User: What is the target, and where does the binder sit on it?

Expert: The target is an anti-sigma factor antagonist from an Oscillospiraceae bacterium. The site is a mostly helical surface of hydrophobic patches and charged side chains, and the partner is a helical minibinder of 66 residues. Every structure and binding outcome here is computed, with nothing measured.

User: The target sequence is: MKMQKDVTFSENEKTLIAYIKCDIDHHTARRMREKIDSELFLKKPQLLIIDFSDVGFMDSSGLGLILGRVERATALRASVRVVGLSPTLMKLVRLAGIERVPNLSVSK

The starting binder, our first parent sequence, is: MEFDDIDDEEFRKQLKRFDESAPEFMKDFKEESKKYPFEDKETKELKEMLLKRFKEFEKTLKKLLQ

This is the structural model for those sequences.
């Protein structure tokens, strides 16, 4: 991962923000989840925010990225919020019904 | 549910991409969940709910794509 541009992070006392920096497919999602999980273990936030503002395209791997992070964060006693989805991606996320998953919120 | 945008070319393109990638996602999700098993009941119930919701999503995708 020479350029390291697939996900970047910021944090405050209780919140970790993961900024997704490229389109999401099977390969990029795998790298992103590994990096996000490492940050979750190191920082142990109360809230993980995954910011999709720079994501123009994703496939079902993006749902996997979200749902896997909910599972991992729940085990670490943290919650997950998804922000920044494009209107098209928001429709797909809502079709998947994941807004009703406990410990996860989805907002603009 | 807002289905008034189903004829949107951008939305249908994304819908088709999700449908085509769904089997690989399901396999990967199940494999990831096994690598990090959680003992508590809440986490096990969450896994089951997530798998069920995705199976329902796959059915919705097929239905919308005809």
């Amino acid at each position: 991962m020479k350029m390291q541009k697939d996900v970047t992070f910021s944090e405050n006392e209780k919140t970790l923000i993961a900024y997704i920096k490229c389109d999401i497919d099977h390969h990029t999602a795998r790298r992103m989840r590994e990096k996000i999980d490492s940050e979750l273990f190191l920082k142990k936030p109360q809230l993980l925010i995954i910011d999709f503002s720079d994501v123009g395209f994703m496939d079902s791997s993006g749902l996997g990225l979200i749902l896997g992070r909910v599972e991992r964060a729940t085990a670490l006693r943290a919650s997950v919020r998804v922000v920044g989805l494009s209107p098209t991606l928001m429709k797909l996320v809502r079709l998947a019904g994941i807004e009703r998953v406990p410990n996860l919120s989805v907002s603009k | 549910m807002e289905f008034d945008d189903i004829d949107d070319e951008e939305f249908r393109k994304q819908l088709k991409r999700f449908d085509e990638s769904a089997p690989e996602f399901m396999k990967d999700f199940k494999e990831e969940s096994k690598k990090y098993p959680f003992e508590d009941k809440e986490t096990k119930e969450l896994k089951e709910m997530l798998l069920k919701r995705f199976k329902e999503f796959e059915k919705t995708l097929k239905k919308l794509l005809q």

All substitutions are in the binder. Is Leu46Lys likely to strengthen binding?

Expert: No, it probably weakens it. Leu46 rests against target Val70 and Thr74, whereas lysine only grazes Thr74. This patch seems to suit a hydrocarbon side chain better than a charged one, and the parent sequence stays.

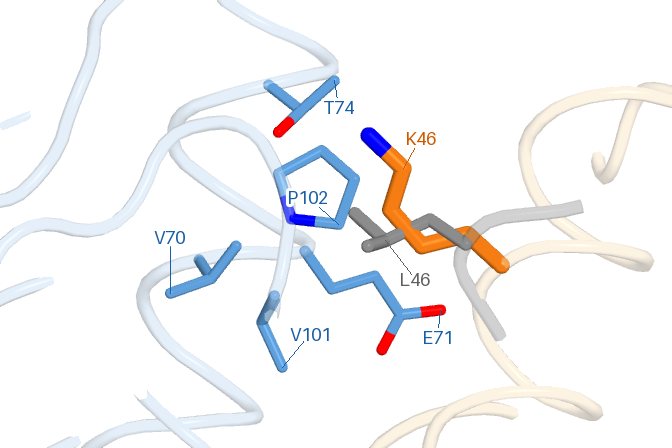
Leu46Lys near target Val70 and Thr74, with the old side chain gray, the new one orange and target residues blue. Here and below, any dashes link polar atoms that lie close in one sampled model; the text counts only contacts that most of the models share.

User: Characterise the binding outcome of Phe11Tyr with Phe18Met.

Expert: Essentially unchanged predicted binding, so neither is kept. Tyr11 holds target Lys91 and Leu92 but lets go of Leu95. Met18 loses target Leu92 while preserving the packing from Met58 to Ser60 and the backbone hydrogen bond to Ser60. Both replacements are sizeable and largely nonpolar, which may explain the tolerance.

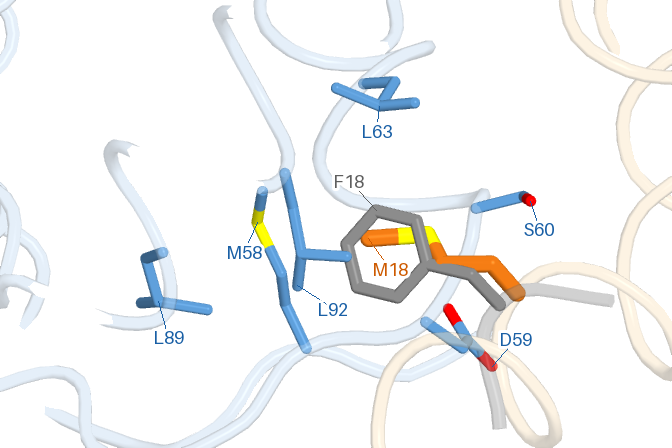
Phe18Met beside target Met58, Asp59, Ser60 and Leu92.

User: Is the Ser33Thr variant going to bind the target worse?

Expert: No, about equally in the prediction, and it is set aside. The serine's hydrogen bond to target Glu71 disappears, while binder Thr43 picks up contact with that glutamate. The bond appears dispensable.

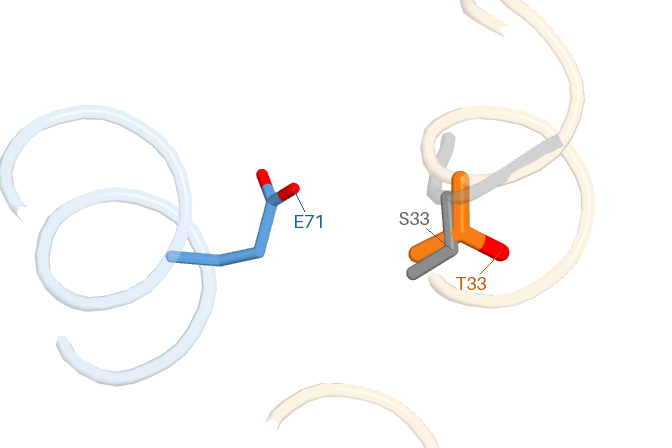
Ser33Thr beside target Glu71.

User: Is Tyr36Arg with Leu50Met likely to strengthen binding?

Expert: No, probably neutral, so the parent sequence stands. Arg36 lies against target Arg72 as tyrosine does, but brings like charges together. Met50 retains the leucine's hydrophobic partners, target Leu67 and Val101, and also reaches Glu71. Small gains and losses could be cancelling.

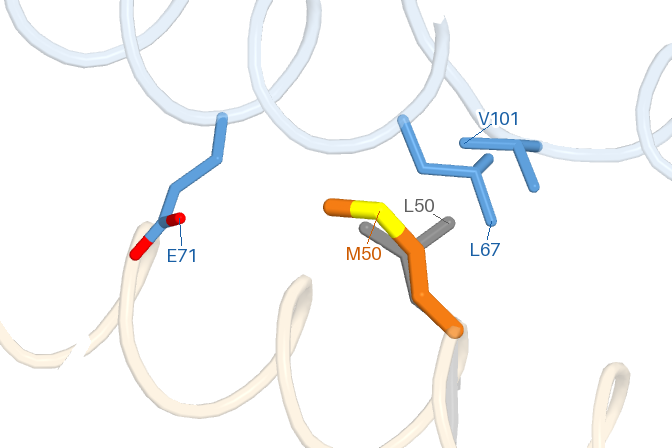
Leu50Met among target Leu67, Glu71 and Val101.

User: Characterise the binding outcome of Gln14Asn with Thr60Ile.

Expert: Improved predicted binding, and this candidate becomes the parent sequence. The shorter Asn14 gives up target Phe57 but keeps Thr88 and Leu92. Ile60 settles against target Leu95, which threonine only brushes, and binder Phe18 gains target Leu89. Better hydrophobic packing is a plausible cause, though neither substitution can be credited alone.

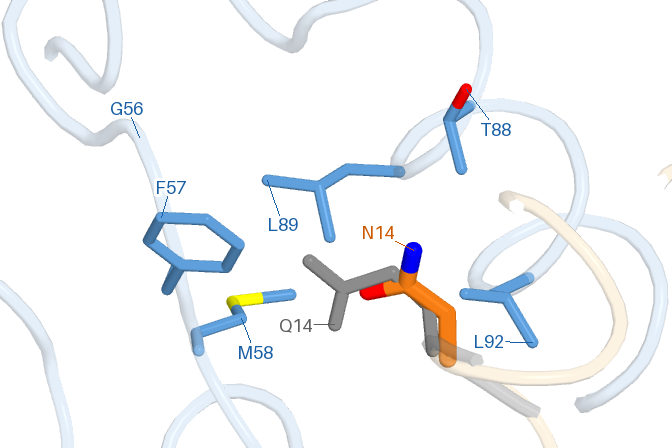
Gln14Asn near target Phe57, Thr88 and Leu92.

User: Is the variant with Ser21Lys and Leu61Gln going to bind the target worse?

Expert: Yes, far worse by prediction, and it is dropped. In the parent sequence, Ser21 sits against target Asp59 and hydrogen-bonds to the Ser60 backbone, while Leu61 skims target Leu95. The candidate has no reliably modelled placement, so its contacts cannot be read. Lysine may crowd the serine's space, or glutamine may disturb the binder's own packing.

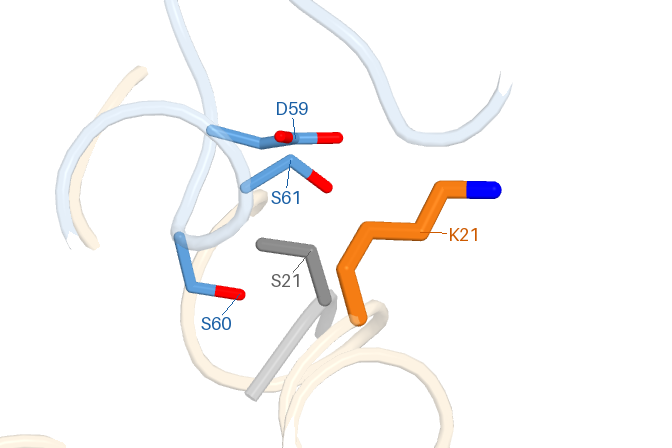
Ser21Lys near target Asp59, Ser60 and Ser61.

User: Is Arg53Met likely to strengthen binding?

Expert: Yes, likely, and it joins the parent sequence. Arg53 lies against target Gly97; methionine keeps that contact and adds Val101, while binder Phe54 gains target Leu63. A flexible, uncharged chain probably suits this nonpolar area better than arginine, whose charge is costly to shield from water.

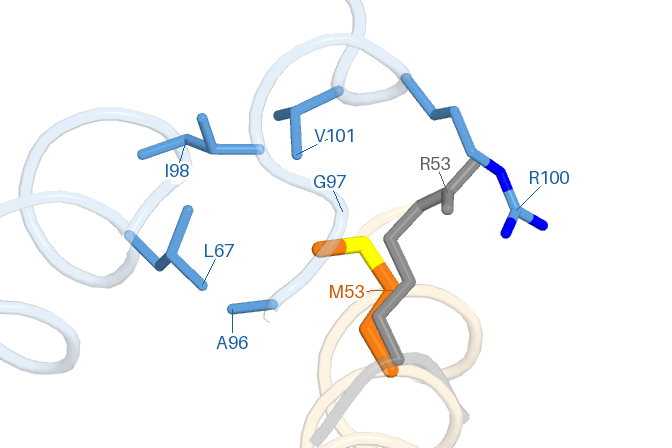
Arg53Met near target Leu67, Gly97 and Val101.

User: Characterise the binding outcome of Tyr36Arg on its own.

Expert: Unchanged binding is predicted, and tyrosine stays. In this parent sequence Tyr36 has no persistent partner. Arginine forms a salt bridge with target Asp37 but also lies against target Arg72, so attraction and repulsion may offset each other.

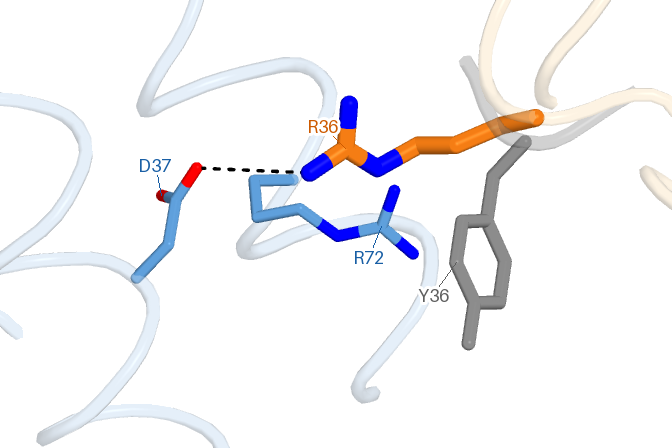
Tyr36Arg with target Asp37 and Arg72.

User: Is the Phe29Asn variant going to bind the target worse?

Expert: Yes, it is expected to bind worse, so phenylalanine remains. The ring contacts target Leu67, whereas the small, polar asparagine finds no lasting partner. Binder Asp5 also loses its salt bridge to target Lys91, some distance away, suggesting that the ring helps seat the whole binder.

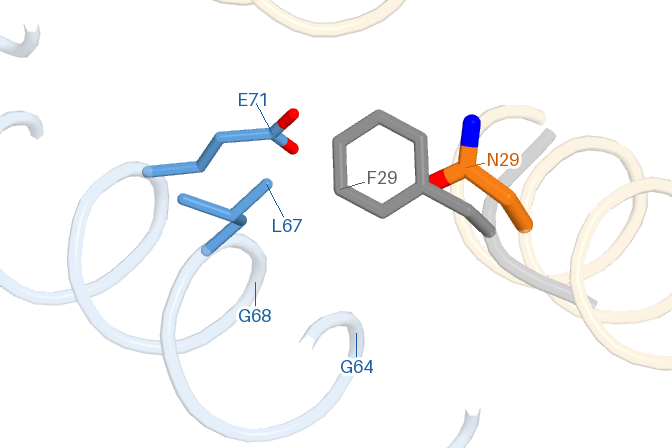
Phe29Asn near target Gly64, Leu67 and Gly68.

User: Is Asp4Glu likely to strengthen binding?

Expert: No, probably neutral, and it is not adopted. Neither side chain engages the target consistently, and the charge is the same.

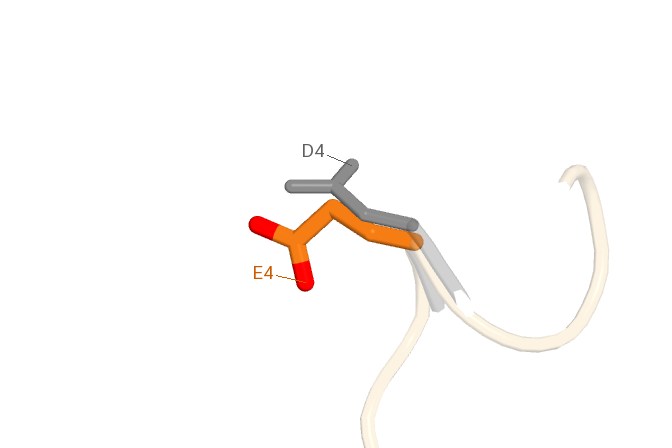
Asp4Glu, with no target residue close enough to be drawn.

User: Characterise the binding outcome of Glu42Lys.

Expert: Unchanged predicted binding, leaving the parent sequence as it is. Both residues only graze target Thr74. With no charged partner on the target, reversing the charge seems to matter little.

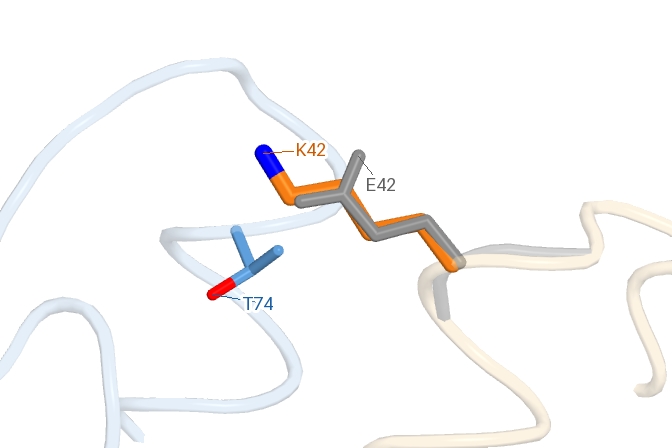
Glu42Lys beside target Thr74.

User: Is the Ile60Phe variant going to bind the target worse?

Expert: Yes, worse in the prediction, so isoleucine stays. Ile60 touches target Leu95 only lightly in this parent sequence, while phenylalanine contacts it more fully, and binder Lys47 gains a salt bridge to target Glu71. These contacts do not explain the decline; the ring may fit less comfortably.

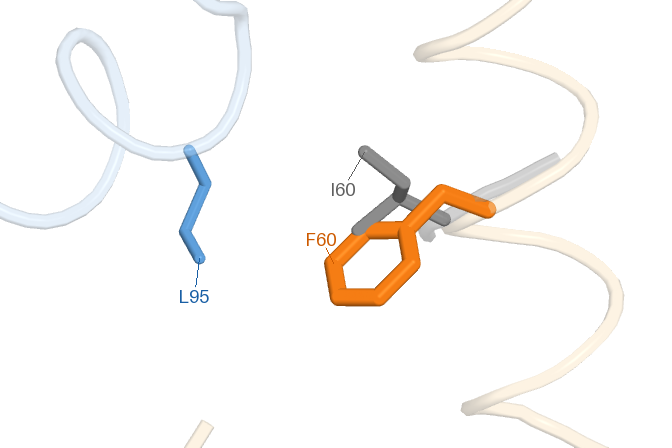
Ile60Phe beside target Leu95.

User: Is Glu32Ile with Met53Trp likely to strengthen binding?

Expert: No, it probably weakens it greatly, and both are discarded. Ile32 still touches target Arg33 but cannot make the glutamate's salt bridges to Arg33 and Arg69. Trp53 trades target Val101 for Leu67, Ala96 and Ile98, and hydrogen-bonds to the Ala96 backbone. Meanwhile, binder Phe18, Leu46 and Phe54 each lose a contact. Lost charge pairing, excess bulk or both could be responsible.

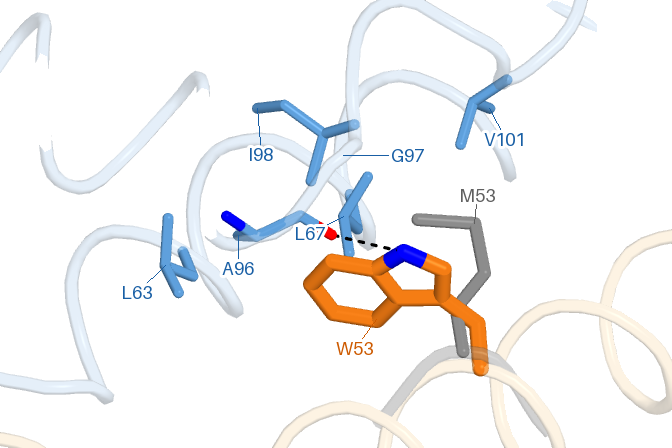
Met53Trp among target Leu67, Ala96, Gly97, Ile98 and Val101.

User: Characterise the binding outcome of Leu15Met with Glu24Tyr.

Expert: Improved predicted binding, and both enter the parent sequence. Met15 has less contact with target Leu92 than leucine does. Tyr24 lies against target His26 without the glutamate's hydrogen bond. Nearby, binder Asp28 gains a salt bridge to target Arg33, and binder Phe25 takes over target Leu67 from binder Phe29. The benefit may come from this resettling of the helix, but the two substitutions cannot be separated.

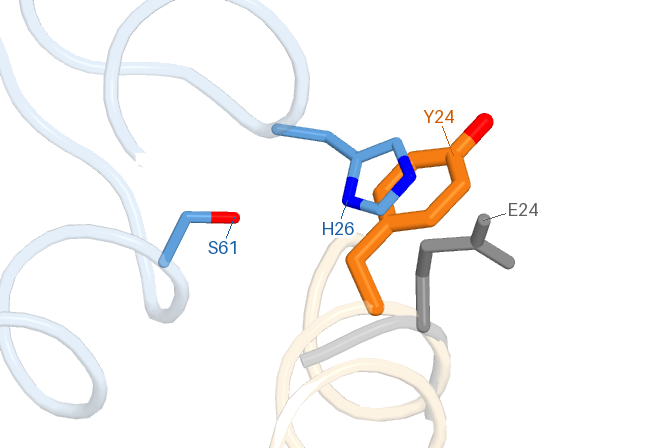
Glu24Tyr near target His26 and Ser61.

User: Is the variant with Phe11Gln and Leu50Val going to bind the target worse?

Expert: Yes, much worse according to the prediction, so it is dropped. Phe11 rests on target Lys91 and Leu92, which glutamine merely brushes. Val50 keeps target Leu67 but no longer reaches Val101, and the salt bridge from binder Asp5 to target Lys91 disappears. Hydrophobic coverage shrinks in two places, and either could matter.

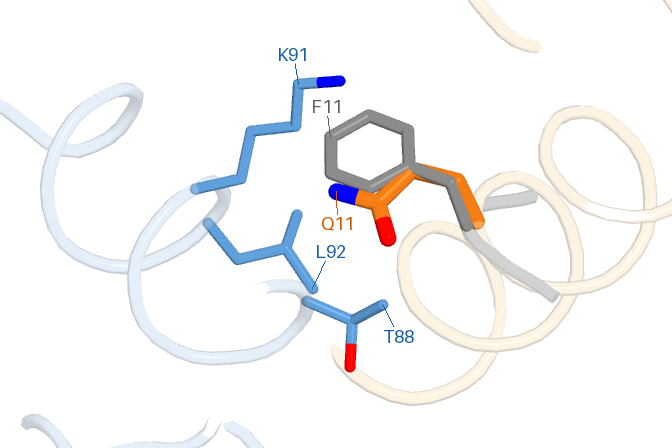
Phe11Gln near target Thr88, Lys91 and Leu92.

User: Is Phe25Ser with Leu61Phe likely to strengthen binding?

Expert: No, it probably weakens it severely, and the parent sequence stands. Phe25 covers target Leu63, Gly64 and Leu67, while Leu61 only skims target Leu95. No dependable arrangement emerges for this candidate. Glycine leaves room for a ring that serine could hardly replace, although the added bulk at binder position 61 may also contribute.

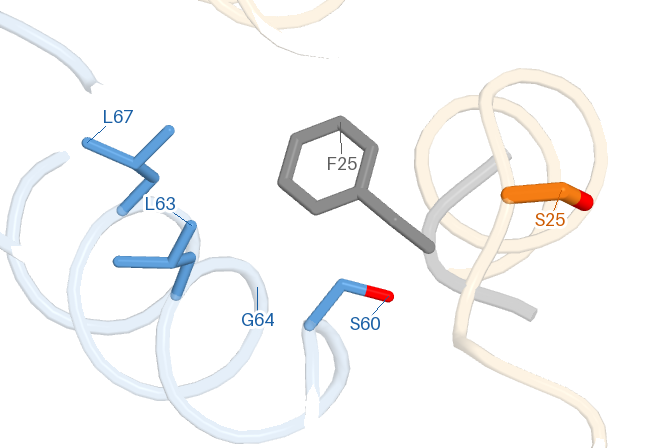
Phe25Ser near target Leu63, Gly64 and Leu67.

User: Characterise the binding outcome of Tyr24Trp.

Expert: Strongly impaired predicted binding, so tyrosine is retained. Both rings contact target His26, which leaves the drop unexplained locally. Farther off, binder Asp5 loses target Lys91 and binder Asn14 shifts from target Thr88 to Phe57. The larger ring may be nudging the binder out of position.

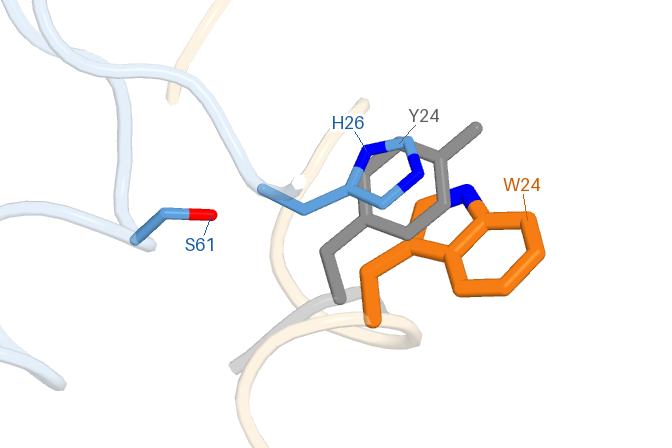
Tyr24Trp near target His26 and Ser61.

User: Is the variant with Phe11Met and Leu50Ile going to bind the target worse?

Expert: Yes, it is predicted to bind worse, and neither is kept. Met11 preserves the ring's contacts with target Lys91 and Leu92 and adds Thr88. Ile50 holds target Leu67 but misses Val101, and binder Glu31 loses its salt bridge to target Arg33. Leucine and methionine at position 50 both reach Val101, whereas valine and isoleucine, branched close to the backbone, do not. That hints at a shape preference, but position 11 changes in each of these candidates that loses Val101.

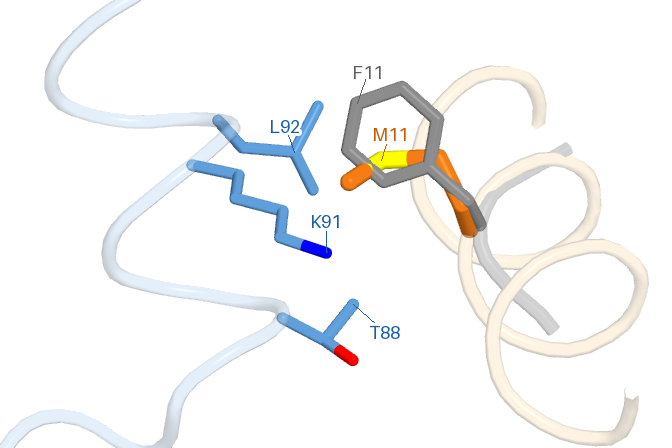
Phe11Met near target Thr88, Lys91 and Leu92.

User: Is Ser21Asp likely to strengthen binding?

Expert: No, it probably weakens it drastically, so serine stays. Ser21 nestles against target Asp59 and hydrogen-bonds to the Ser60 backbone, while the aspartate candidate cannot be placed with confidence. Repulsion from Asp59 is plausible. However, the earlier candidate with positively charged lysine here, alongside Leu61Gln, fares similarly, so the broader inference is that this spot needs a small, neutral residue.

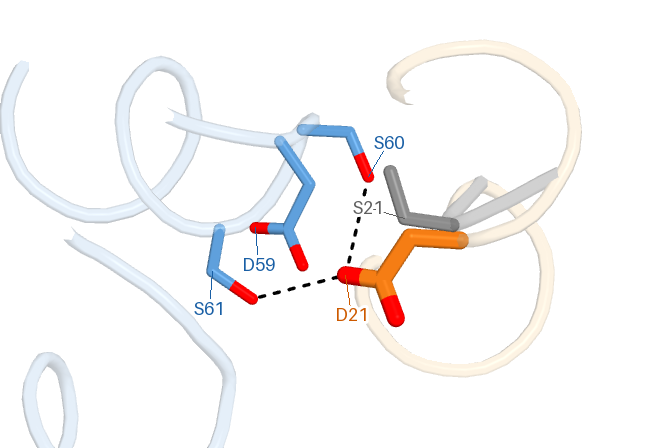
Ser21Asp near target Asp59, Ser60 and Ser61.

User: Which design comes out best overall?

Expert: The one carrying Gln14Asn, Leu15Met, Glu24Tyr, Arg53Met and Thr60Ile. It has a confidently modelled interface and is predicted to bind far better than the starting binder.

Its sequence is: MEFDDIDDEEFRKNMKRFDESAPYFMKDFKEESKKYPFEDKETKELKEMLLKMFKEFEKILKKLLQ

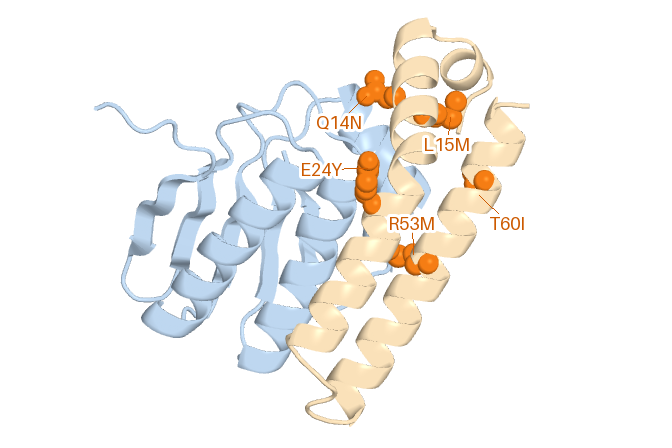
The whole final complex, with the target pale blue, the binder pale orange and side chains that differ from the start as orange spheres.

User: What does this target want from a binder?

Expert: The predictions favor broad hydrophobic coverage with well-fitted side chains. Binder Phe18 lies along target Met58 to Ser60, and binder Phe25 covers target Leu63, Gly64 and Leu67. Binder Leu46, Leu50 and Met53 span the patch around target Val70, Val101 and Gly97, while binder Phe11, Phe57 and Ile60 cover target Leu92, Ala96 and Leu95. Single substitutions support leucine over lysine at binder position 46, methionine over arginine at 53, and phenylalanine over asparagine at 29. The evidence at 11, 18, 25 and 50 comes only from pairs.

Among polar contacts, the predictions favor a small, neutral hydrogen-bonding residue at binder position 21, facing the target's Ser60 backbone. Acidic binder residues at 28, 31 and 32 complement target Arg30, Arg33 and Arg69, though their individual value is untested. Binder positions 4, 33, 36 and 42 tolerate the replacements tried.

The predictions argue against charge at binder positions 21 and 46, and against shrinking the hydrophobic residues that span the site. They also disfavor excess bulk: tyrosine does better than tryptophan at 24, and isoleucine better than phenylalanine at 60, even though the larger side chains still contact the target.